Client: The target is the bacterial UPF0102 protein DRQ33_04895.

Target sequence: MSIDKKRPGRQGENMAVKYLTERGYKISHRNWYCRWGELDIIAISPDDVLVFVEVKSGRSKKFGEPVEWITHTKREHLLESARQFILENQIDDVPLRFDVITIDLASGKIKHFINAFGAD

Starting minibinder: MEKKLTLKEMVKILKNIIKKLKNIKNKKLKEIRKKLKIAYKFFKKLKKKGKSLTLKEYEKEFKKIFGGNVKIEKRRGIIIKLPGFTFIVRR

A model of the two together, with the target as the first chain:
């Protein structure tokens, strides 16, 4: 498959999937879409936690912390999307969390922010 | 216009979550389960004559038990955000 015209977001997402699977995560869904938005990666952690992973990638020379750029509105959309996923798959009452993975495409450096926006 | 939840409903929600966590091996989730049992026992001891507490009143009691930020939201169900983990409950 050499038709890779979906580069920078797709490349980062593929790298995030590989990163997670190497660490024992089971990928359940990718690019799951609903009326409130998209869930980039939905996975089960090695500890059986349902994890919604937001992926951010790009070429950066700066060492910022992208997790601080997730707005209230984006958090709300992610939460509503997760609620819809849970409803459609009939998996209420399970522990879940939201993670962020950032990928610097120039260096290949990957950072994984576990539970990036919880109650705090 | 303040959102409320009856003690009977909260006790049932906690009972269900505690049951779902019964076989979890994650150490932090086991600790969460213990604290949920404390909350369950506390709310179960209160009178159950259909009494309701506001979501903020529930948050206050949860914060005493969990020691961190707690957020409870009511929409088309209940969302309970605890330190480290979230539970989404339909009903």
């Amino acid at each position: 498959m050499s038709i890779d015209k979906k580069r920078p977001g797709r490349q980062g997402e593929n790298m995030a999937v590989k990163y997670l699977t190497e660490r024992g995560y089971k990928i359940s869904h990718r690019n799951w879409y609903c009326r409130w938005g998209e869930l980039d990666i939905i996975a089960i952690s090695p500890d059986d936690v349902l994890v919604f992973v937001e992926v951010k990638s790009g070429r950066s020379k700066k060492f910022g912390e992208p997790v601080e750029w997730i707005t209230h509105t984006k958090r709300e959309h992610l939460l509503e999307s997760a609620r819809q996923f849970i409803l459609e798959n009939q998996i209420d009452d399970v522990p879940l969390r939201f993670d962020v993975i950032t990928i610097d495409l120039a260096s290949g450096k990957i950072k994984h922010f576990i539970n990036a926006f919880g109650a705090d | 216009m303040e959102k409320k939840l009856t003690l009977k409903e909260m006790v049932k929600i906690l009972k269900n979550i505690i049951k779902k966590l019964k076989n979890i091996k994650n150490k932090k989730l086991k600790e969460i389960r213990k604290k949920l049992k404390i909350a369950y026992k506390f709310f179960k001891k209160l009178k159950k004559k259909g009494k309701s507490l506001t979501l903020k009143e529930y948050e206050k009691e949860f914060k005493k038990i969990f020691g961190g930020n707690v957020k409870i939201e009511k929409r088309r169900g209940i969302i309970i955000k605890l330190p480290g983990f979230t539970f989404i409950v339909r009903r």

Consultant: Every structure and outcome here is a model's prediction, not a laboratory measurement.

Client: Binder F85 rests on the target's V49, and I88 on its R83, I86 and L96. Tell me if F85R with I88L compromises binding.

Consultant: Yes, severely, by prediction. No reliable bound arrangement emerges. A charged arginine may suit the hydrophobic V49 poorly, though either mutation could be responsible.

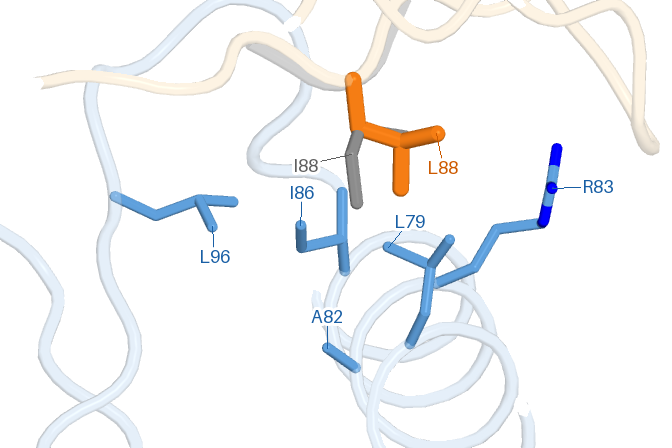
I88L, overlaid on the earlier pose near target R83, I86 and L96, with the old side chain gray, the new orange and target residues blue. Throughout, dashed lines are the polar contacts of just the one model drawn; the text goes by what most predictions agree on, which may be fewer bonds.

Client: On the binder's strands, K81 touches target A119, while T86 contacts target L96 and pairs with its backbone. Is K81Y with T86I deleterious?

Consultant: No, it is predicted to be advantageous, and becomes the best design so far. Y81 covers the target's G118 and A119; I86 keeps the pairing and also reaches target F98. Broader nonpolar contact probably helps, though the credit can't be divided.

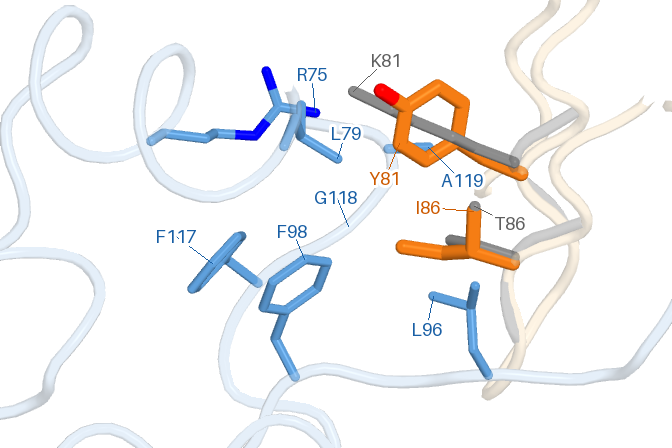
K81Y and T86I near target L96, F98, G118 and A119.

Client: Binder N26 hydrogen-bonds to target D47, G84 grazes target R97 and N115, and I88 lies against the helix carrying target R83. After N26M, G84T and I88F, how well does it bind?

Consultant: Probably far less well. T84 makes a backbone hydrogen bond to the target's N115 and F88 adds its A82, but M26 only leans on D47. Losing that hydrogen bond or crowding the glycine's loop could explain it.

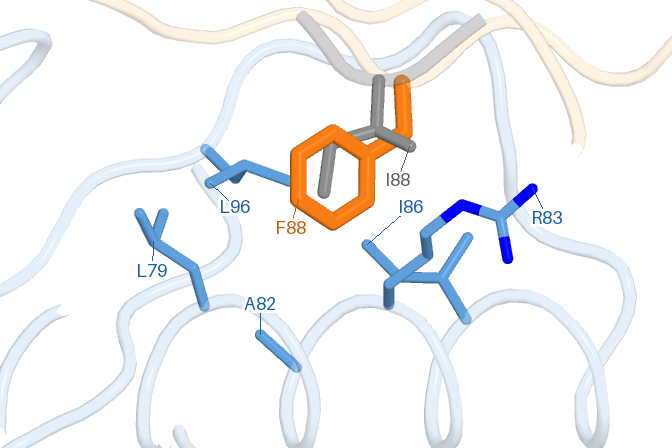
I88F near target A82, R83, I86 and L96.

Client: Binder N69 brushes target A119, and Y81 covers target G118 and A119. Does the N69F, Y81E variant hold on more tightly?

Consultant: Seemingly not; its predicted grip stays similar, so neither mutation is kept. F69 finds no lasting partner. E81 trades the ring's packing for a salt bridge with target R75, perhaps an even exchange.

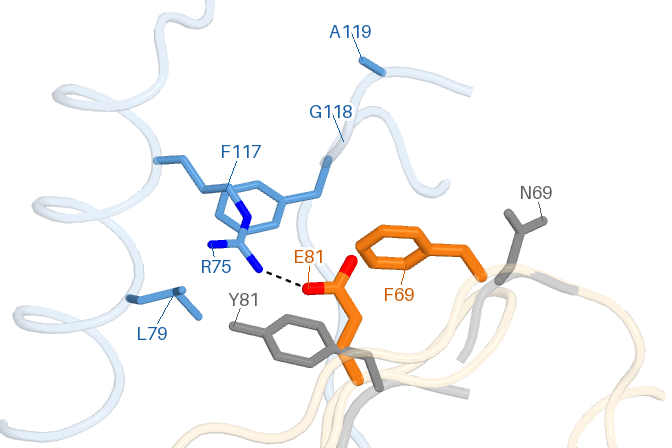
N69F and Y81E near target R75, G118 and A119.

Client: Tell me if Y81E compromises binding when paired with N26Q, which replaces the binder's hydrogen-bond donor to target D47.

Consultant: Yes, predicted binding is compromised. E81 again bridges to target R75, but the longer Q26 touches D47 without bonding. Since Y81E was tolerated before, asparagine's precise reach may matter.

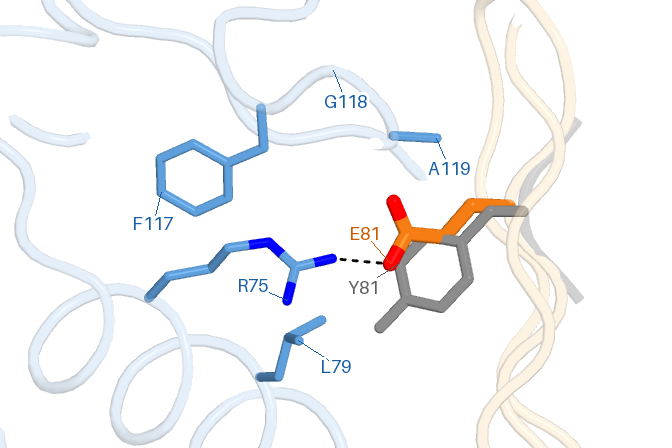
Y81E near target R75, G118 and A119.

Client: Binder L29 touches target P95, K71 touches target A119, and F87 lies over target V94 and P95. Are L29K, K71Q and F87N together deleterious?

Consultant: Yes, strongly so in the prediction, which yields no dependable complex. Surrounding P95 with polar side chains probably dismantles a hydrophobic contact.

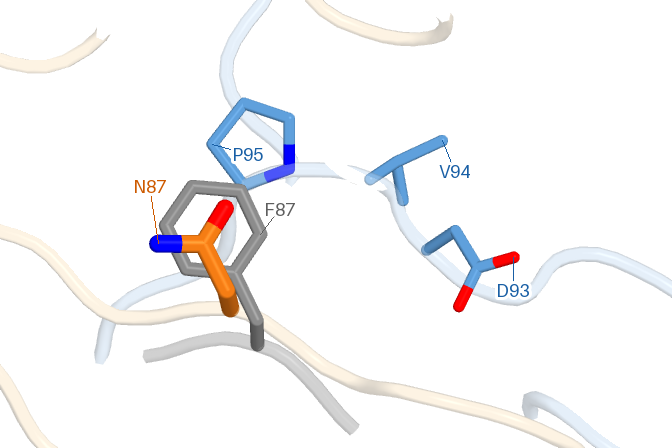
F87N, overlaid on the earlier pose near target D93, V94 and P95.

Client: Binder S52 has no lasting target contact, R75 bonds with the target's E76 and R83, and I88 meets its R83, I86 and L96. After S52T, R75K and I88F, how well does it bind?

Consultant: Probably better; this is now the best design so far. T52 stays clear and K75 only skims target E76, while F88 extends to target L79 and A82. The ring plausibly fills that hydrophobic patch better, suggesting its companions caused the earlier setback, though it is never tested alone.

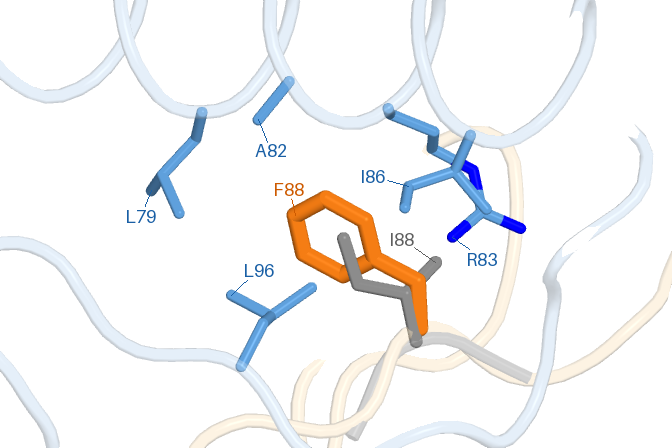
I88F near target L79, A82, R83, I86 and L96.

Client: Binder K47 and K51 have no steady hold on the target. Does the K47E, K51V variant grip more tightly?

Consultant: Seemingly not; modelled binding stays similar, and neither is adopted. Both new residues also stay off the interface, which may explain the tolerance.

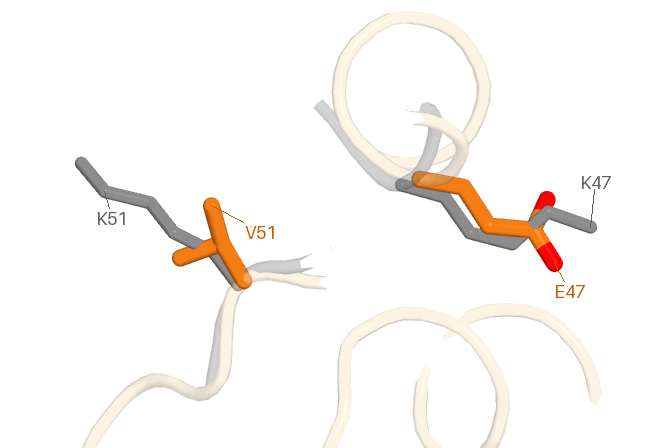
K47E and K51V, with no target residue near enough to draw.

Client: I32, in the binder's second helix, likewise lacks a target partner. Tell me if I32V with K51V compromises binding.

Consultant: Yes, binding is predicted to weaken. Neither valine engages the target, though binder K71 leaves target A119. The contacts explain little; with K51V tolerated earlier, I32V may disturb the binder's own packing.

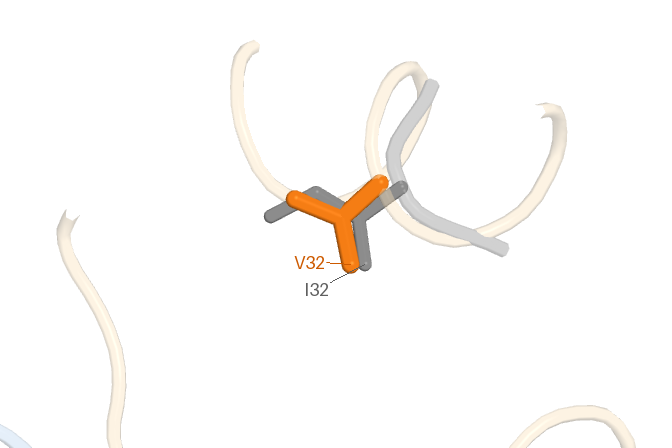
I32V, with no target residue near enough to draw.

Client: Binder L29 touches target P95, and F85 spans target V49 and P95. Is L29F with F85V deleterious?

Consultant: Yes, the predicted loss is large. V85 retains only P95, while F29 now touches both. Apparently a ring supplied from the helix cannot stand in for one on the strand.

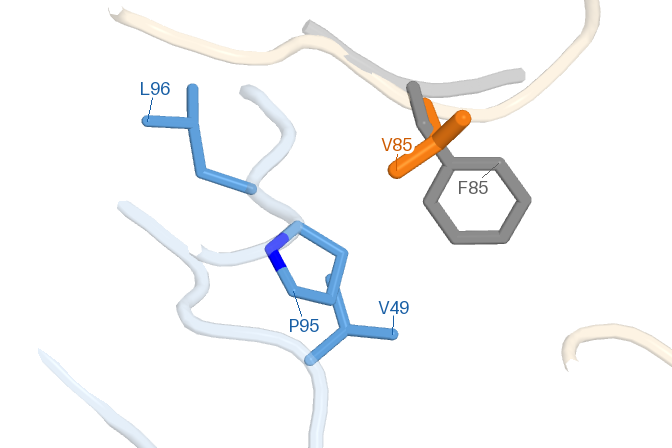
F85V near target V49, P95 and L96.

Client: Binder K3 is away from the interface, and V89 grazes target R83, D92 and D93. After K3E and V89P, how well does it bind?

Consultant: Probably better, making this the best design so far. E3 stays away and P89 just brushes D93. Binder R90 gains a salt bridge with D93, while K20 loses its hydrogen bond to D92. Proline may stiffen the loop and position R90, though K3E could contribute.

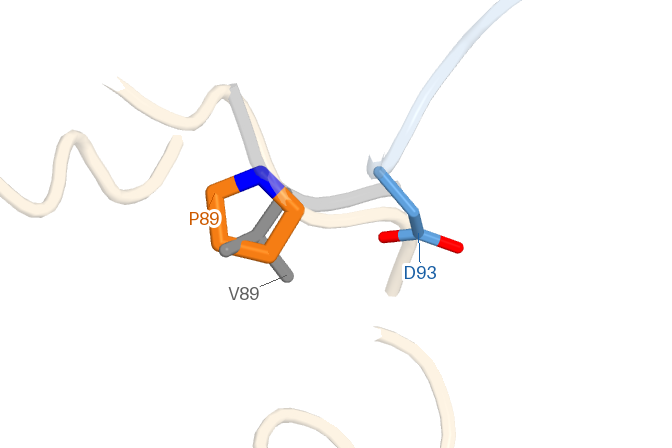
V89P near target D93.

Client: Binder K20 touches target D93, G84 skims target L96, R97 and N115, and F88 sits among target A82, R83, I86 and L96. Does the K20L, G84M, F88Y variant hold on more tightly?

Consultant: Seemingly not; its predicted grip loosens sharply. L20 still touches D93 and M84 remains marginal, but Y88 keeps only R83 and loses the backbone bond to D93. Its hydroxyl may be unwelcome in that hydrophobic patch, though the other mutations could share the blame.

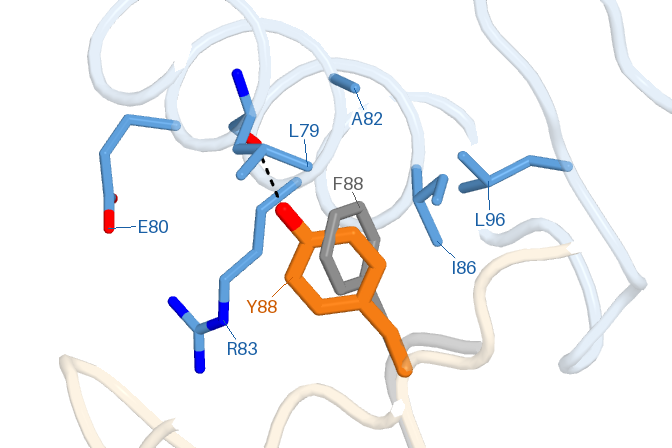
F88Y near target A82, R83, I86 and L96.

Client: Binder K71 touches target A119, close to the like-charged target R75, and F87 covers target V94 and P95. Tell me if K71Y with F87S compromises binding.

Consultant: Yes, heavily, according to the prediction. Y71 keeps A119, but S87 loses steady contact, and binder F85 slips off target V49. Serine is probably too small and polar to anchor this strand.

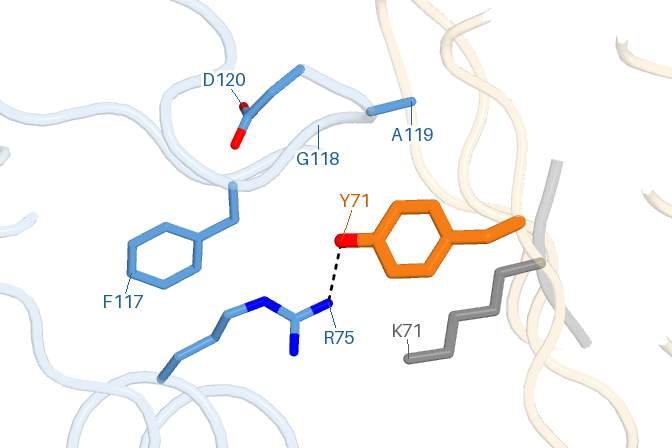
K71Y near target R75 and A119.

Client: Beyond F87's contact with target V94 and P95, binder R90 touches target D92 and forms a salt bridge with D93. Is F87Y with R90Q deleterious?

Consultant: Yes, markedly so in the model. Y87 hydrogen-bonds to D93 but leaves P95, as does binder L29, and neutral Q90 merely touches D93. New polar bonds apparently cannot repay the lost packing and salt bridge.

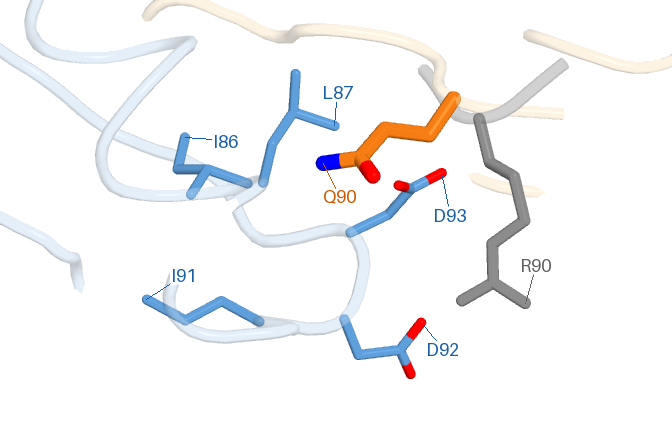
R90Q near target D92 and D93.

Client: Binder Y81 touches target L79, G118 and A119, I86 touches target L96 and F98, and F87 touches target V94 and P95. After Y81H, I86V and F87N, how well does it bind?

Consultant: Probably much less well; no convincing complex is predicted. All these mutations reduce nonpolar surface, and F87N is a likely culprit, given the other losses involving that position.

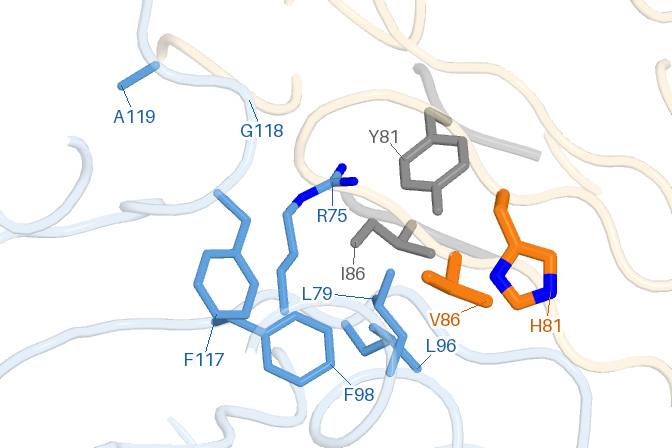
Y81H and I86V, overlaid on the earlier pose near target L79, L96, F98 and A119.

Client: Binder K75 forms a salt bridge with target E76, and F88 nestles against target A82, R83, I86 and L96. Does the K75Y, F88W variant hold on more tightly?

Consultant: Seemingly not; its computed grip loosens greatly. Y75 hydrogen-bonds to target E80 and E76's backbone. W88 reaches target L79 but leaves A82 and I86, and both it and R90 lose their bonds to target D93. Tryptophan may be too bulky here.

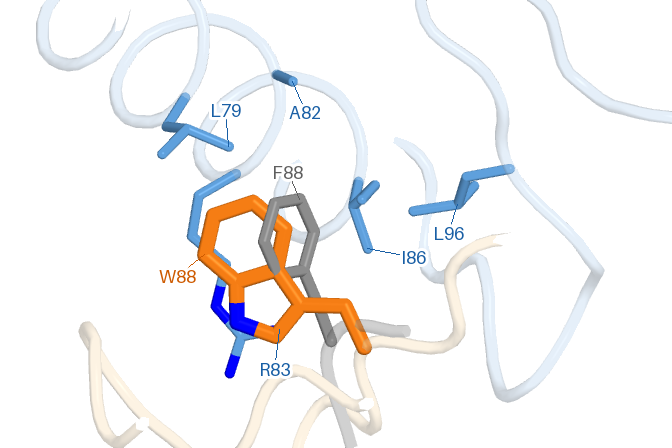
F88W near target L79, A82, R83, I86 and L96.

Client: Which design is best overall?

Consultant: The one carrying K3E, S52T, R75K, K81Y, T86I, I88F and V89P. It is predicted to bind far better than the start, with a confidently modelled interface.

Final sequence: MEEKLTLKEMVKILKNIIKKLKNIKNKKLKEIRKKLKIAYKFFKKLKKKGKTLTLKEYEKEFKKIFGGNVKIEKKRGIIIYLPGFIFFPRR

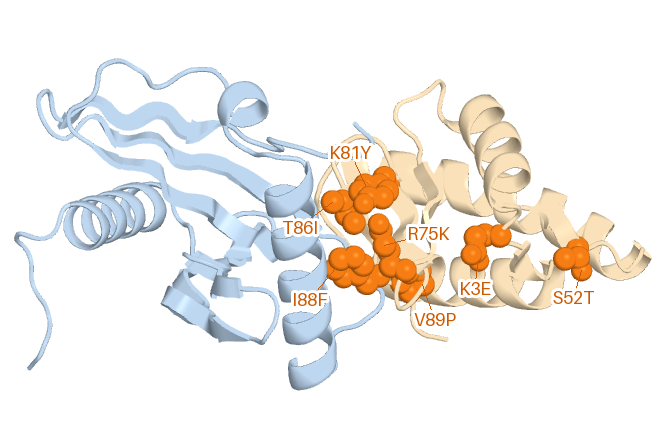
The whole final complex, with the target pale blue, the binder pale orange and changed side chains as orange spheres.

Client: What does this target want from a binder?

Consultant: The predictions favor a hydrophobic strand paired with the target's L96 backbone. Binder F85 and F87, supported by L21 and L29, cover the target's V49, V94 and P95. Binder I86 reaches target L96 and F98, and F88 fits between L96 and the helix bearing A82 and R83.

Around the rim, they favor asparagine at 26 for target D47, arginine at 90 for target D93, perhaps positioned by P89, and positive residues at 75 and 76 for target E76 and E80. Position 81 appears to accept tyrosine or glutamate.

They argue against small or polar residues at 85 and 87, tyrosine at 87 or 88, tryptophan at 88, and replacing G84 or trimming I32. Those warnings are inferences, since each mutation came with others.